The starting design is a helical minibinder of 91 residues, set against U-scoloptoxin(16)-Er7a from the centipede Ethmostigmus rubripes. All structures and binding outcomes here are computed; none was measured.

Target sequence: WLSIGKIAIKDGKCDPKNGNLYAIGEKWYNDEDCFEITCVQGDKGSVAQQVASCPVHAVKPGCELVFPGGTYPKCCPYYECPNS

Starting binder: NSVRNNPLLSFEYLIYLLQNYDEVSLDRLEKIIRALGEEVKNEPEYLRKFFREIRRLFRKLKGLPKGSREARQTIRKIIYYIQHLVASLMQ

Predicted structure:
């Protein structure tokens, strides 16, 4: 899942307010929401953030949705089924 | 066939309210969750089980300090459960 949104800008770079600035093409991670974020070209020569989020699937009968830890995509919820 | 009455809009509205949890009355959230329970009552058991998990997480959420890390994580989990349930209802 990809979306593009506004982000704070400082010195022509993306500023996610995490102590770093990111140029177009650079990536960082939000482990709490399980996002991979890329600084991309924005409107009128500015910058924007492209957010990669976890896929959503239909409920699998007999399986349980598990929320692992880690960094995207390892933190994405997945189905754990009996005998797995 | 309770899904016909456009429950997908009601689930999307619940997601919106959860994203604004600190500003929304618990009474309003509880009424919507109860109404959605009626919308899914005739669905297969594995979908009703998923909705019961949403209710369990919401009860946990009500006991957490607003704005806490655990509250935000719980809201995120509820939203993921709703999104997966909606994906099944759209099949």
């Amino acid at each position: 899942w990809l979306s593009i949104g506004k982000i704070a800008i400082k010195d022509g770079k993306c500023d996610p307010k995490n102590g770093n600035l990111y140029a177009i093409g650079e990536k960082w991670y939000n482990d709490e929401d399980c996002f991979e974020i890329t600084c991309v070209q924005g409107d009128k020569g500015s910058v924007a953030q492209q957010v990669a989020s976890c896929p959503v699937h239909a409920v699998k009968p007999g399986c349980e949705l598990v929320f692992p830890g880690g960094t995207y995509p390892k933190c994405c919820p997945y189905y754990e089924c009996p005998n797995s | 066939n309770s899904v016909r009455n456009n429950p997908l809009l009601s689930f999307e509205y619940l997601i919106y309210l959860l994203q604004n949890y600190d500003e929304v009355s618990l009474d309003r959230l509880e009424k919507i969750i109860r109404a959605l329970g009626e919308e899914v009552k005739n669905e297969p058991e594995y979908l009703r089980k998923f909705f019961r998990e949403i209710r369990r997480l919401f009860r946990k959420l009500k006991g957490l300090p607003k704005g806490s890390r655990e509250a935000r994580q719980t809201i995120r989990k509820i939203i993921y459960y709703i999104q997966h349930l909606v994906a099944s209802l759209m099949q």

Helix 4 of the binder supplies most of the interface. Its Lys77, Tyr80 and Tyr81 gather around target Phe67, His84 and Ser88 form hydrogen bonds farther along, and Arg72 pairs with target Glu32. From helix 3, Tyr46, Leu47 and Phe50 cover target Val59. Each trial alters the best binder so far, called the reference, and is ranked against it for predicted binding.

Q: Binder Lys77 lies against target Phe67. What does Lys77Thr do?

A: The variant ranks lower and cannot be placed reliably on the target. Threonine may be too short to replace the lysine's hydrocarbon stem against the ring.

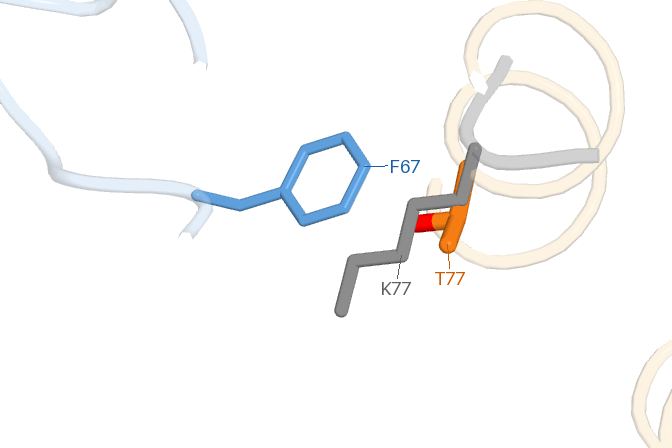
Lys77Thr near target Phe67, with the old side chain gray, the new one orange and the target blue. Dashes in these pictures mark polar contacts in a single prediction; only those that persist from model to model count as bonds in the text.

Q: Phe11, in binder helix 1, has no consistent contact with the target. How does Phe11Met fare?

A: It ranks higher and becomes the reference. Met11 and Ile15 now meet target Trp1, while Leu18 and Gln19 reach target Phe35, although binder Phe50 and His84 give up some contact. The flexible methionine seems to let helix 1 settle onto the target.

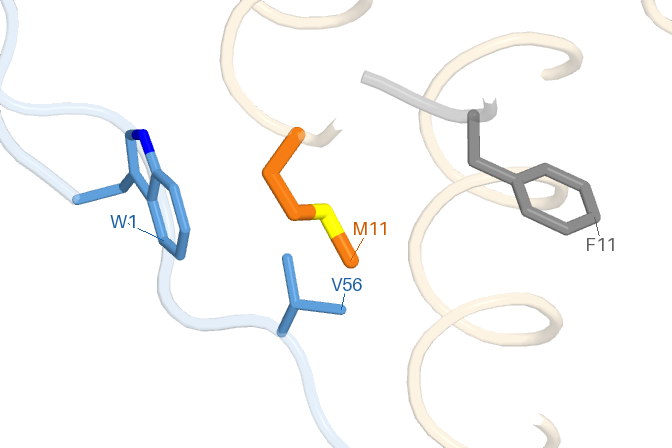
Phe11Met near target Trp1 and Val56, with the old binder overlaid on the new pose.

Q: Binder His84 sits among target Val56, His57, Leu65 and Tyr79. What happens with His84Trp?

A: The design ranks far lower, with no dependable pose. The larger, rigid ring probably suits this pocket poorly.

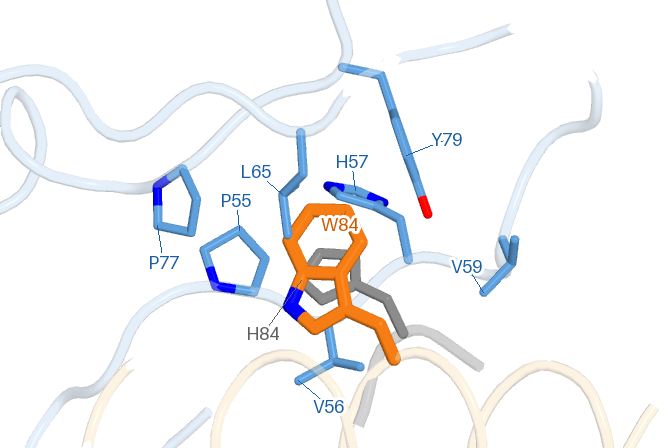
His84Trp among target Val56, His57, Leu65 and Tyr79.

Q: Binder Gln19 hydrogen-bonds to target Ser3 and touches target Phe35 and Val51. What if Gln19Ile accompanies the same pocket change, His84Trp?

A: This pair also ranks far lower. Ile19 keeps the nonpolar contacts but loses the hydrogen bond, and Trp84 adds target Pro77 and Tyr78 to the histidine's partners. More contact need not mean a better fit, and His84Trp alone could account for the drop.

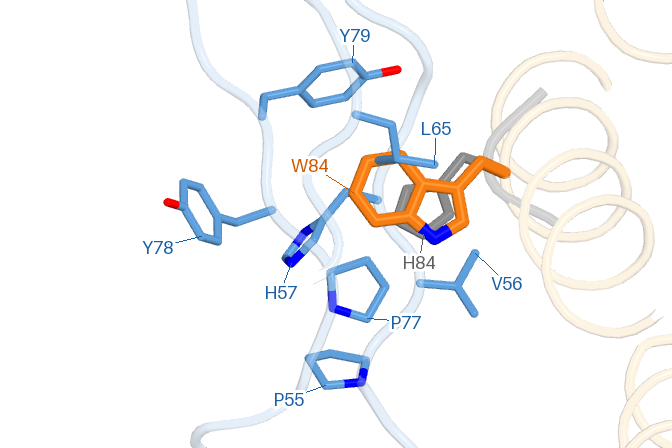
His84Trp with target Val56, Leu65, Pro77, Tyr78 and Tyr79.

Q: Binder Met11 rests on target Trp1. Where does Met11Leu land?

A: Lower than the reference. Leu11 makes no lasting contact, and binder Leu18 leaves target Phe35. Both side chains are hydrophobic, so the difference is probably one of shape.

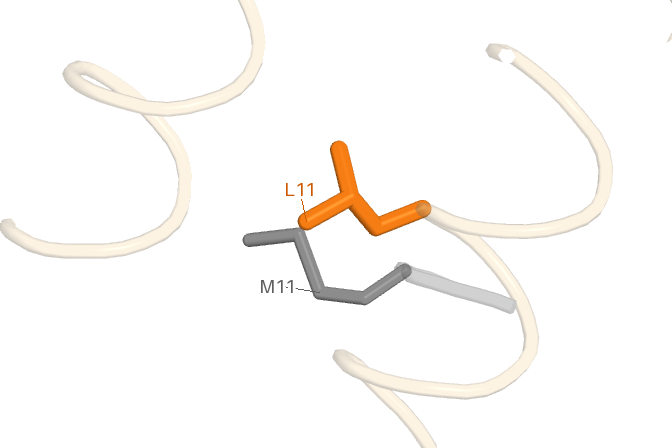
Met11Leu, with the old binder overlaid on the new pose.

Q: Back in the pocket of target Val56, His57, Leu65 and Tyr79, what does His84Arg do?

A: It ranks about level, so histidine stays. Arg84 touches target Val56 and Leu65 and hydrogen-bonds to the backbone of target Pro55. A flexible, polar side chain can apparently adapt here in a way tryptophan cannot.

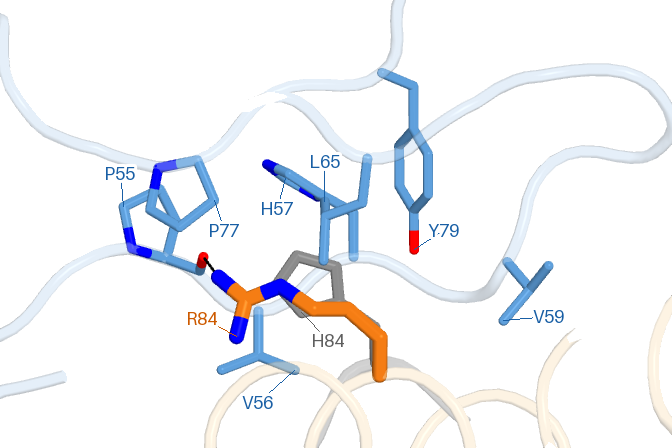
His84Arg near target Pro55, Val56 and Leu65.

Q: In the reference, Tyr80 meets target Phe67 and Pro77 and hydrogen-bonds to the backbone of target Asp33. What about Tyr80Trp?

A: The change ranks lower. Trp80 keeps the packing but not the hydrogen bond, suggesting that tyrosine's hydroxyl or smaller ring fits better.

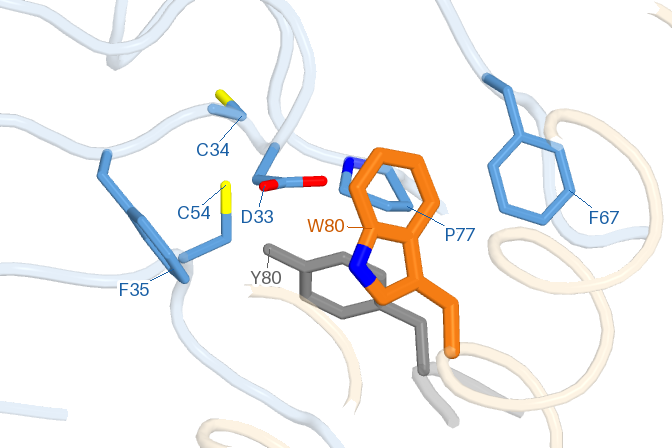
Tyr80Trp near target Asp33, Phe67 and Pro77.

Q: Binder Ile15 touches target Trp1, while Tyr21, in a binder loop, has no regular partner. How do Ile15Glu and Tyr21Lys do together?

A: They rank higher, and both are carried forward. Glu15 still touches target Trp1 and adds a hydrogen bond to target Ser53, while Lys21 forms a salt bridge with target Asp33. Binder Glu12 also reaches target Trp1. Either new polar link could explain the gain.

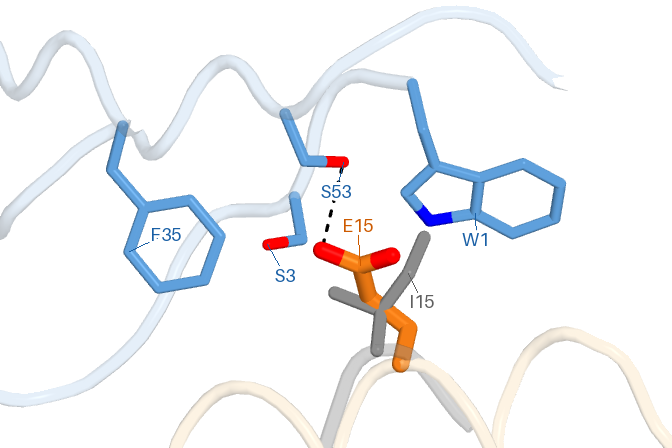
Ile15Glu near target Trp1 and Ser53.

Q: Next to binder Tyr80 and its bond to target Asp33, Tyr81 covers target Leu65 and Phe67. What follows from Tyr80Phe with Tyr81Asn?

A: The result ranks lower. Phe80 sits against target Cys54, Phe67 and Pro77 without the hydrogen bond, and Asn81 only grazes the old partners. The missing hydroxyl and the thinner hydrophobic cover may both contribute.

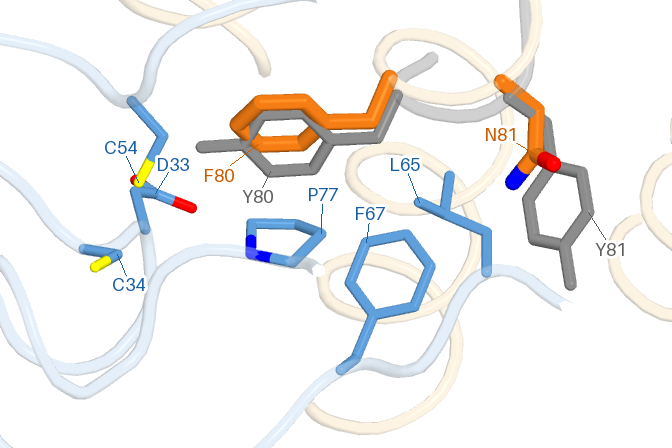
Tyr80Phe and Tyr81Asn near target Asp33, Leu65, Phe67 and Pro77.

Q: Binder Ser88 touches target Ala58 and hydrogen-bonds to the backbone of target Val59. What is the effect of Ser88Ala?

A: The variant ranks far lower. Ala88 touches both residues but has no hydroxyl to offer. The lost hydrogen bond is the likely cause, and new packing by binder Tyr46 and Ala87 does not make up for it.

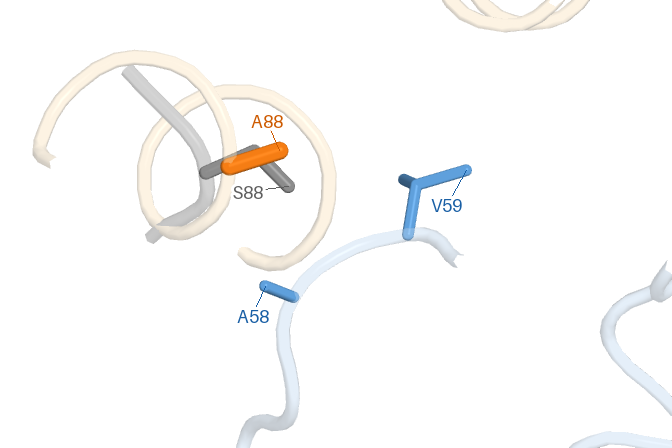
Ser88Ala beside target Ala58 and Val59.

Q: Binder Leu85 just brushes target Val59. How does Leu85Ser compare?

A: It ranks higher, giving a new reference. Ser85 is equally peripheral, so its own contacts do not explain the gain. Elsewhere, binder His84 gains hydrogen bonds to target Tyr79 and the His57 backbone, and binder Gln73 bonds to the backbone of target Glu32, while binder Arg76 and Tyr80 lose their bonds to the target backbone. Helix 4 may be seated a little differently.

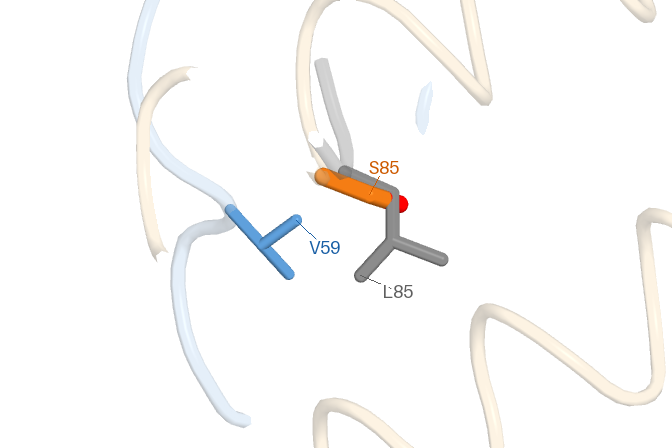
Leu85Ser beside target Val59.

Q: What happens when Tyr81Arg replaces the ring lying over target Leu65 and Phe67?

A: The ranking hardly moves, and tyrosine is retained. Arg81 leaves target Phe67, but it stays against target Leu65, bonds to that residue's backbone and forms a salt bridge with target Glu64. The polar gains appear to offset the lost aromatic packing.

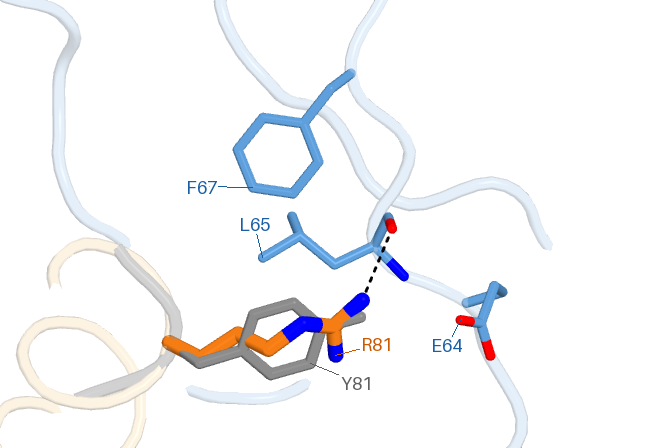
Tyr81Arg near target Glu64, Leu65 and Phe67.

Q: Binder Glu15 engages target Trp1 and Ser53, and binder Lys77 leans on target Phe67. What do Glu15Ile and Lys77Ile do?

A: Together they rank far lower, and the pose is too uncertain to read contacts from. Earlier references had a defined pose with Ile15, whereas Lys77Thr also lacked one. That casts suspicion on position 77, though the changes are not separated here.

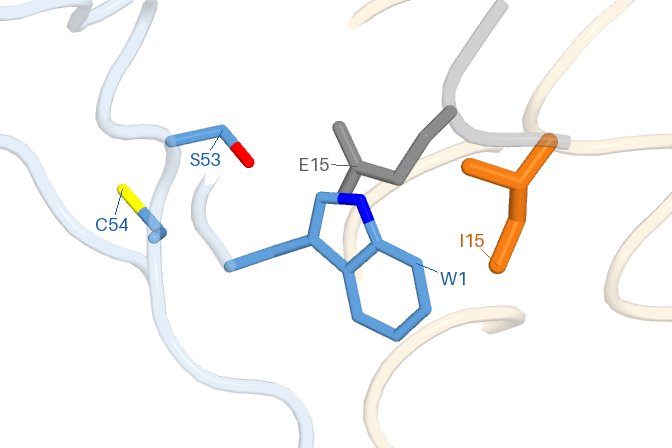
Glu15Ile near target Trp1 and Ser53, with the variant overlaid on the earlier design's pose.

Q: Binder Ala87 skims target Val56, His57 and Ala58. What if Ala87Val is paired with Glu15Lys, at the position facing target Trp1 and Ser53?

A: The pair ranks lower. Val87 makes fuller contact with its neighbors, and Lys15 keeps target Trp1 but loses the bond to target Ser53. That loss or the charge reversal may be responsible, though a cost from valine cannot be excluded.

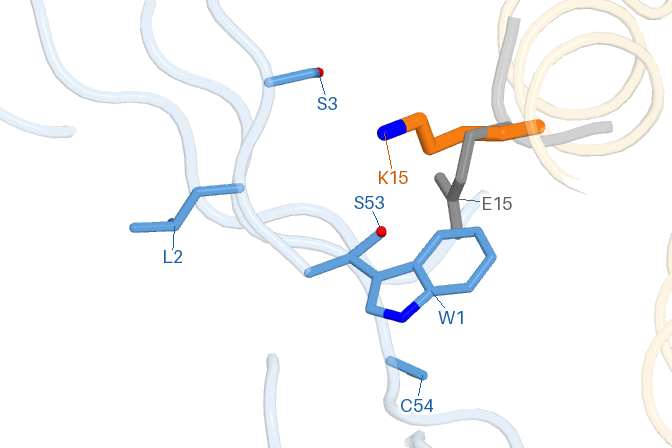
Glu15Lys near target Trp1, Ser3 and Ser53.

Q: Binder Gln19 bonds to target Ser3 beside target Phe35 and Val51, while the binder's loop residue Glu43 has no settled contact. How do Gln19Phe and Glu43Arg rank?

A: Far lower. Phe19 touches the same residues without the hydrogen bond, and Arg43 finds no partner. Covering a serine hydroxyl with a nonpolar ring is plausibly costly, but the charge reversal at 43 could also matter.

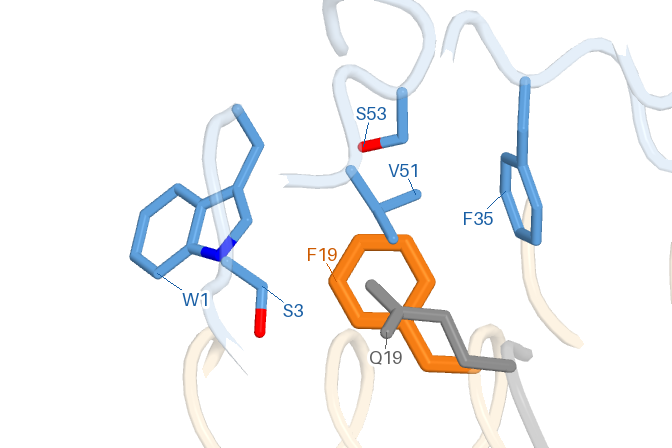
Gln19Phe near target Ser3, Phe35 and Val51.

Q: Binder Arg76 lies against target Asp33, and Ala87 sits lightly by target Val56 to Ala58. What comes of Arg76Met with Ala87Gly?

A: This variant ranks lower. Met76 contacts target Phe67 instead, Gly87 loses touch, and binder Gln73 drops its bond to target Glu32. Removing a positive charge near acidic residues could hurt, as could putting glycine in a helix.

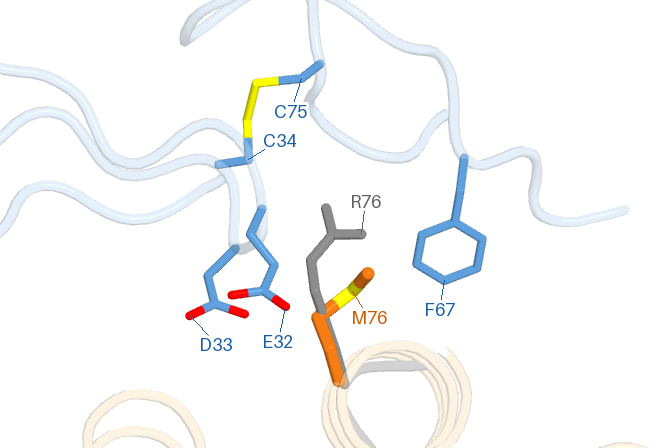
Arg76Met near target Glu32, Asp33 and Phe67.

Q: Between them, binder Tyr80 and Tyr81 cover target Cys54, Leu65, Phe67 and Pro77. What about Tyr80Lys with Tyr81Leu?

A: The design ranks far lower, and no trustworthy pose emerges. Removing both rings probably leaves this hydrophobic patch without a matching surface.

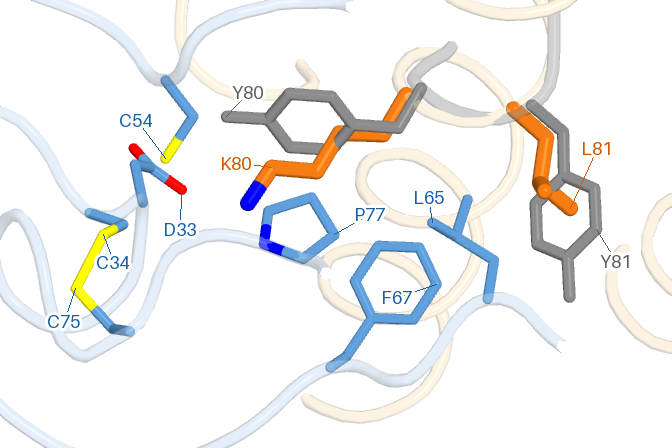
Tyr80Lys and Tyr81Leu near target Leu65, Phe67 and Pro77, with the variant overlaid on the earlier design's pose.

Q: Binder Glu12 makes only glancing contact with target Trp1. What does Glu12Lys do?

A: It ranks far lower. Lys12 has no stable contact, binder Met11 and Glu15 both leave target Trp1, and the bond to target Ser53 disappears. Reversing the charge seems to dislodge this part of helix 1, and new salt bridges elsewhere do not compensate.

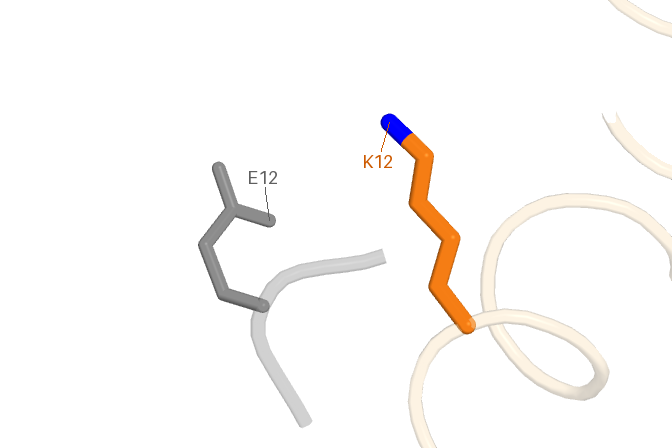
Glu12Lys, with the old binder overlaid on the new pose.

Q: With binder Met11 resting on target Trp1, how does Met11Ile fare?

A: It ranks about the same, so methionine remains. Ile11 holds target Trp1 and also reaches target Val56. Since isoleucine is tolerated and leucine ranks lower, the exact fit seems to matter more than branching as such.

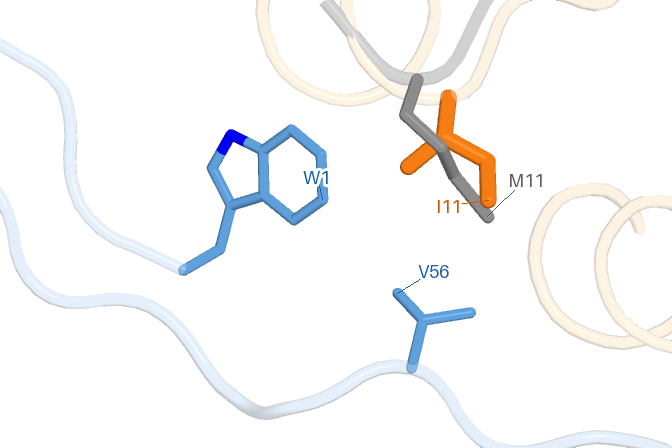
Met11Ile near target Trp1 and Val56.

The best design overall carries Phe11Met, Ile15Glu, Tyr21Lys and Leu85Ser. It ranks far higher than the start, and its interface is predicted with confidence.

Final binder: NSVRNNPLLSMEYLEYLLQNKDEVSLDRLEKIIRALGEEVKNEPEYLRKFFREIRRLFRKLKGLPKGSREARQTIRKIIYYIQHSVASLMQ

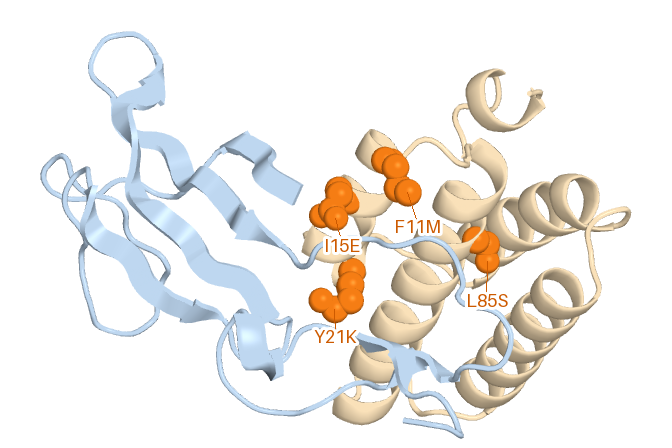
The final complex, with the target pale blue, the binder pale orange and the side chains that differ from the start as orange spheres.

The predictions favor a binder that covers this target's hydrophobic surface and supplies hydrogen bonds along its edges. On helix 4, that means a long lysine at 77 and tyrosine at 80 against target Phe67, with tyrosine or arginine at 81. Position 84 does best with histidine or arginine, and 88 with a serine that bonds to the backbone of target Val59, a residue also covered by helix 3. Serine is preferred to leucine at the peripheral position 85.

On helix 1, the predictions favor methionine or isoleucine at 11 against target Trp1, with glutamate retained at 12. The best design also offers Glu15 and Gln19 to target Ser53 and Ser3, and basic side chains, including Lys21 and Arg76, to the acidic patch at target Glu32 and Asp33, although those binder positions are changed only in paired trials.

The single changes to avoid are tryptophan at 80 or 84, alanine at 88, threonine at 77, lysine at 12, and leucine or phenylalanine at 11. Replacing Tyr80 and Tyr81 together also ranks lower in both forms tried. More broadly, the predictions disfavor giving up a side chain's hydrogen bond in exchange for extra nonpolar contact.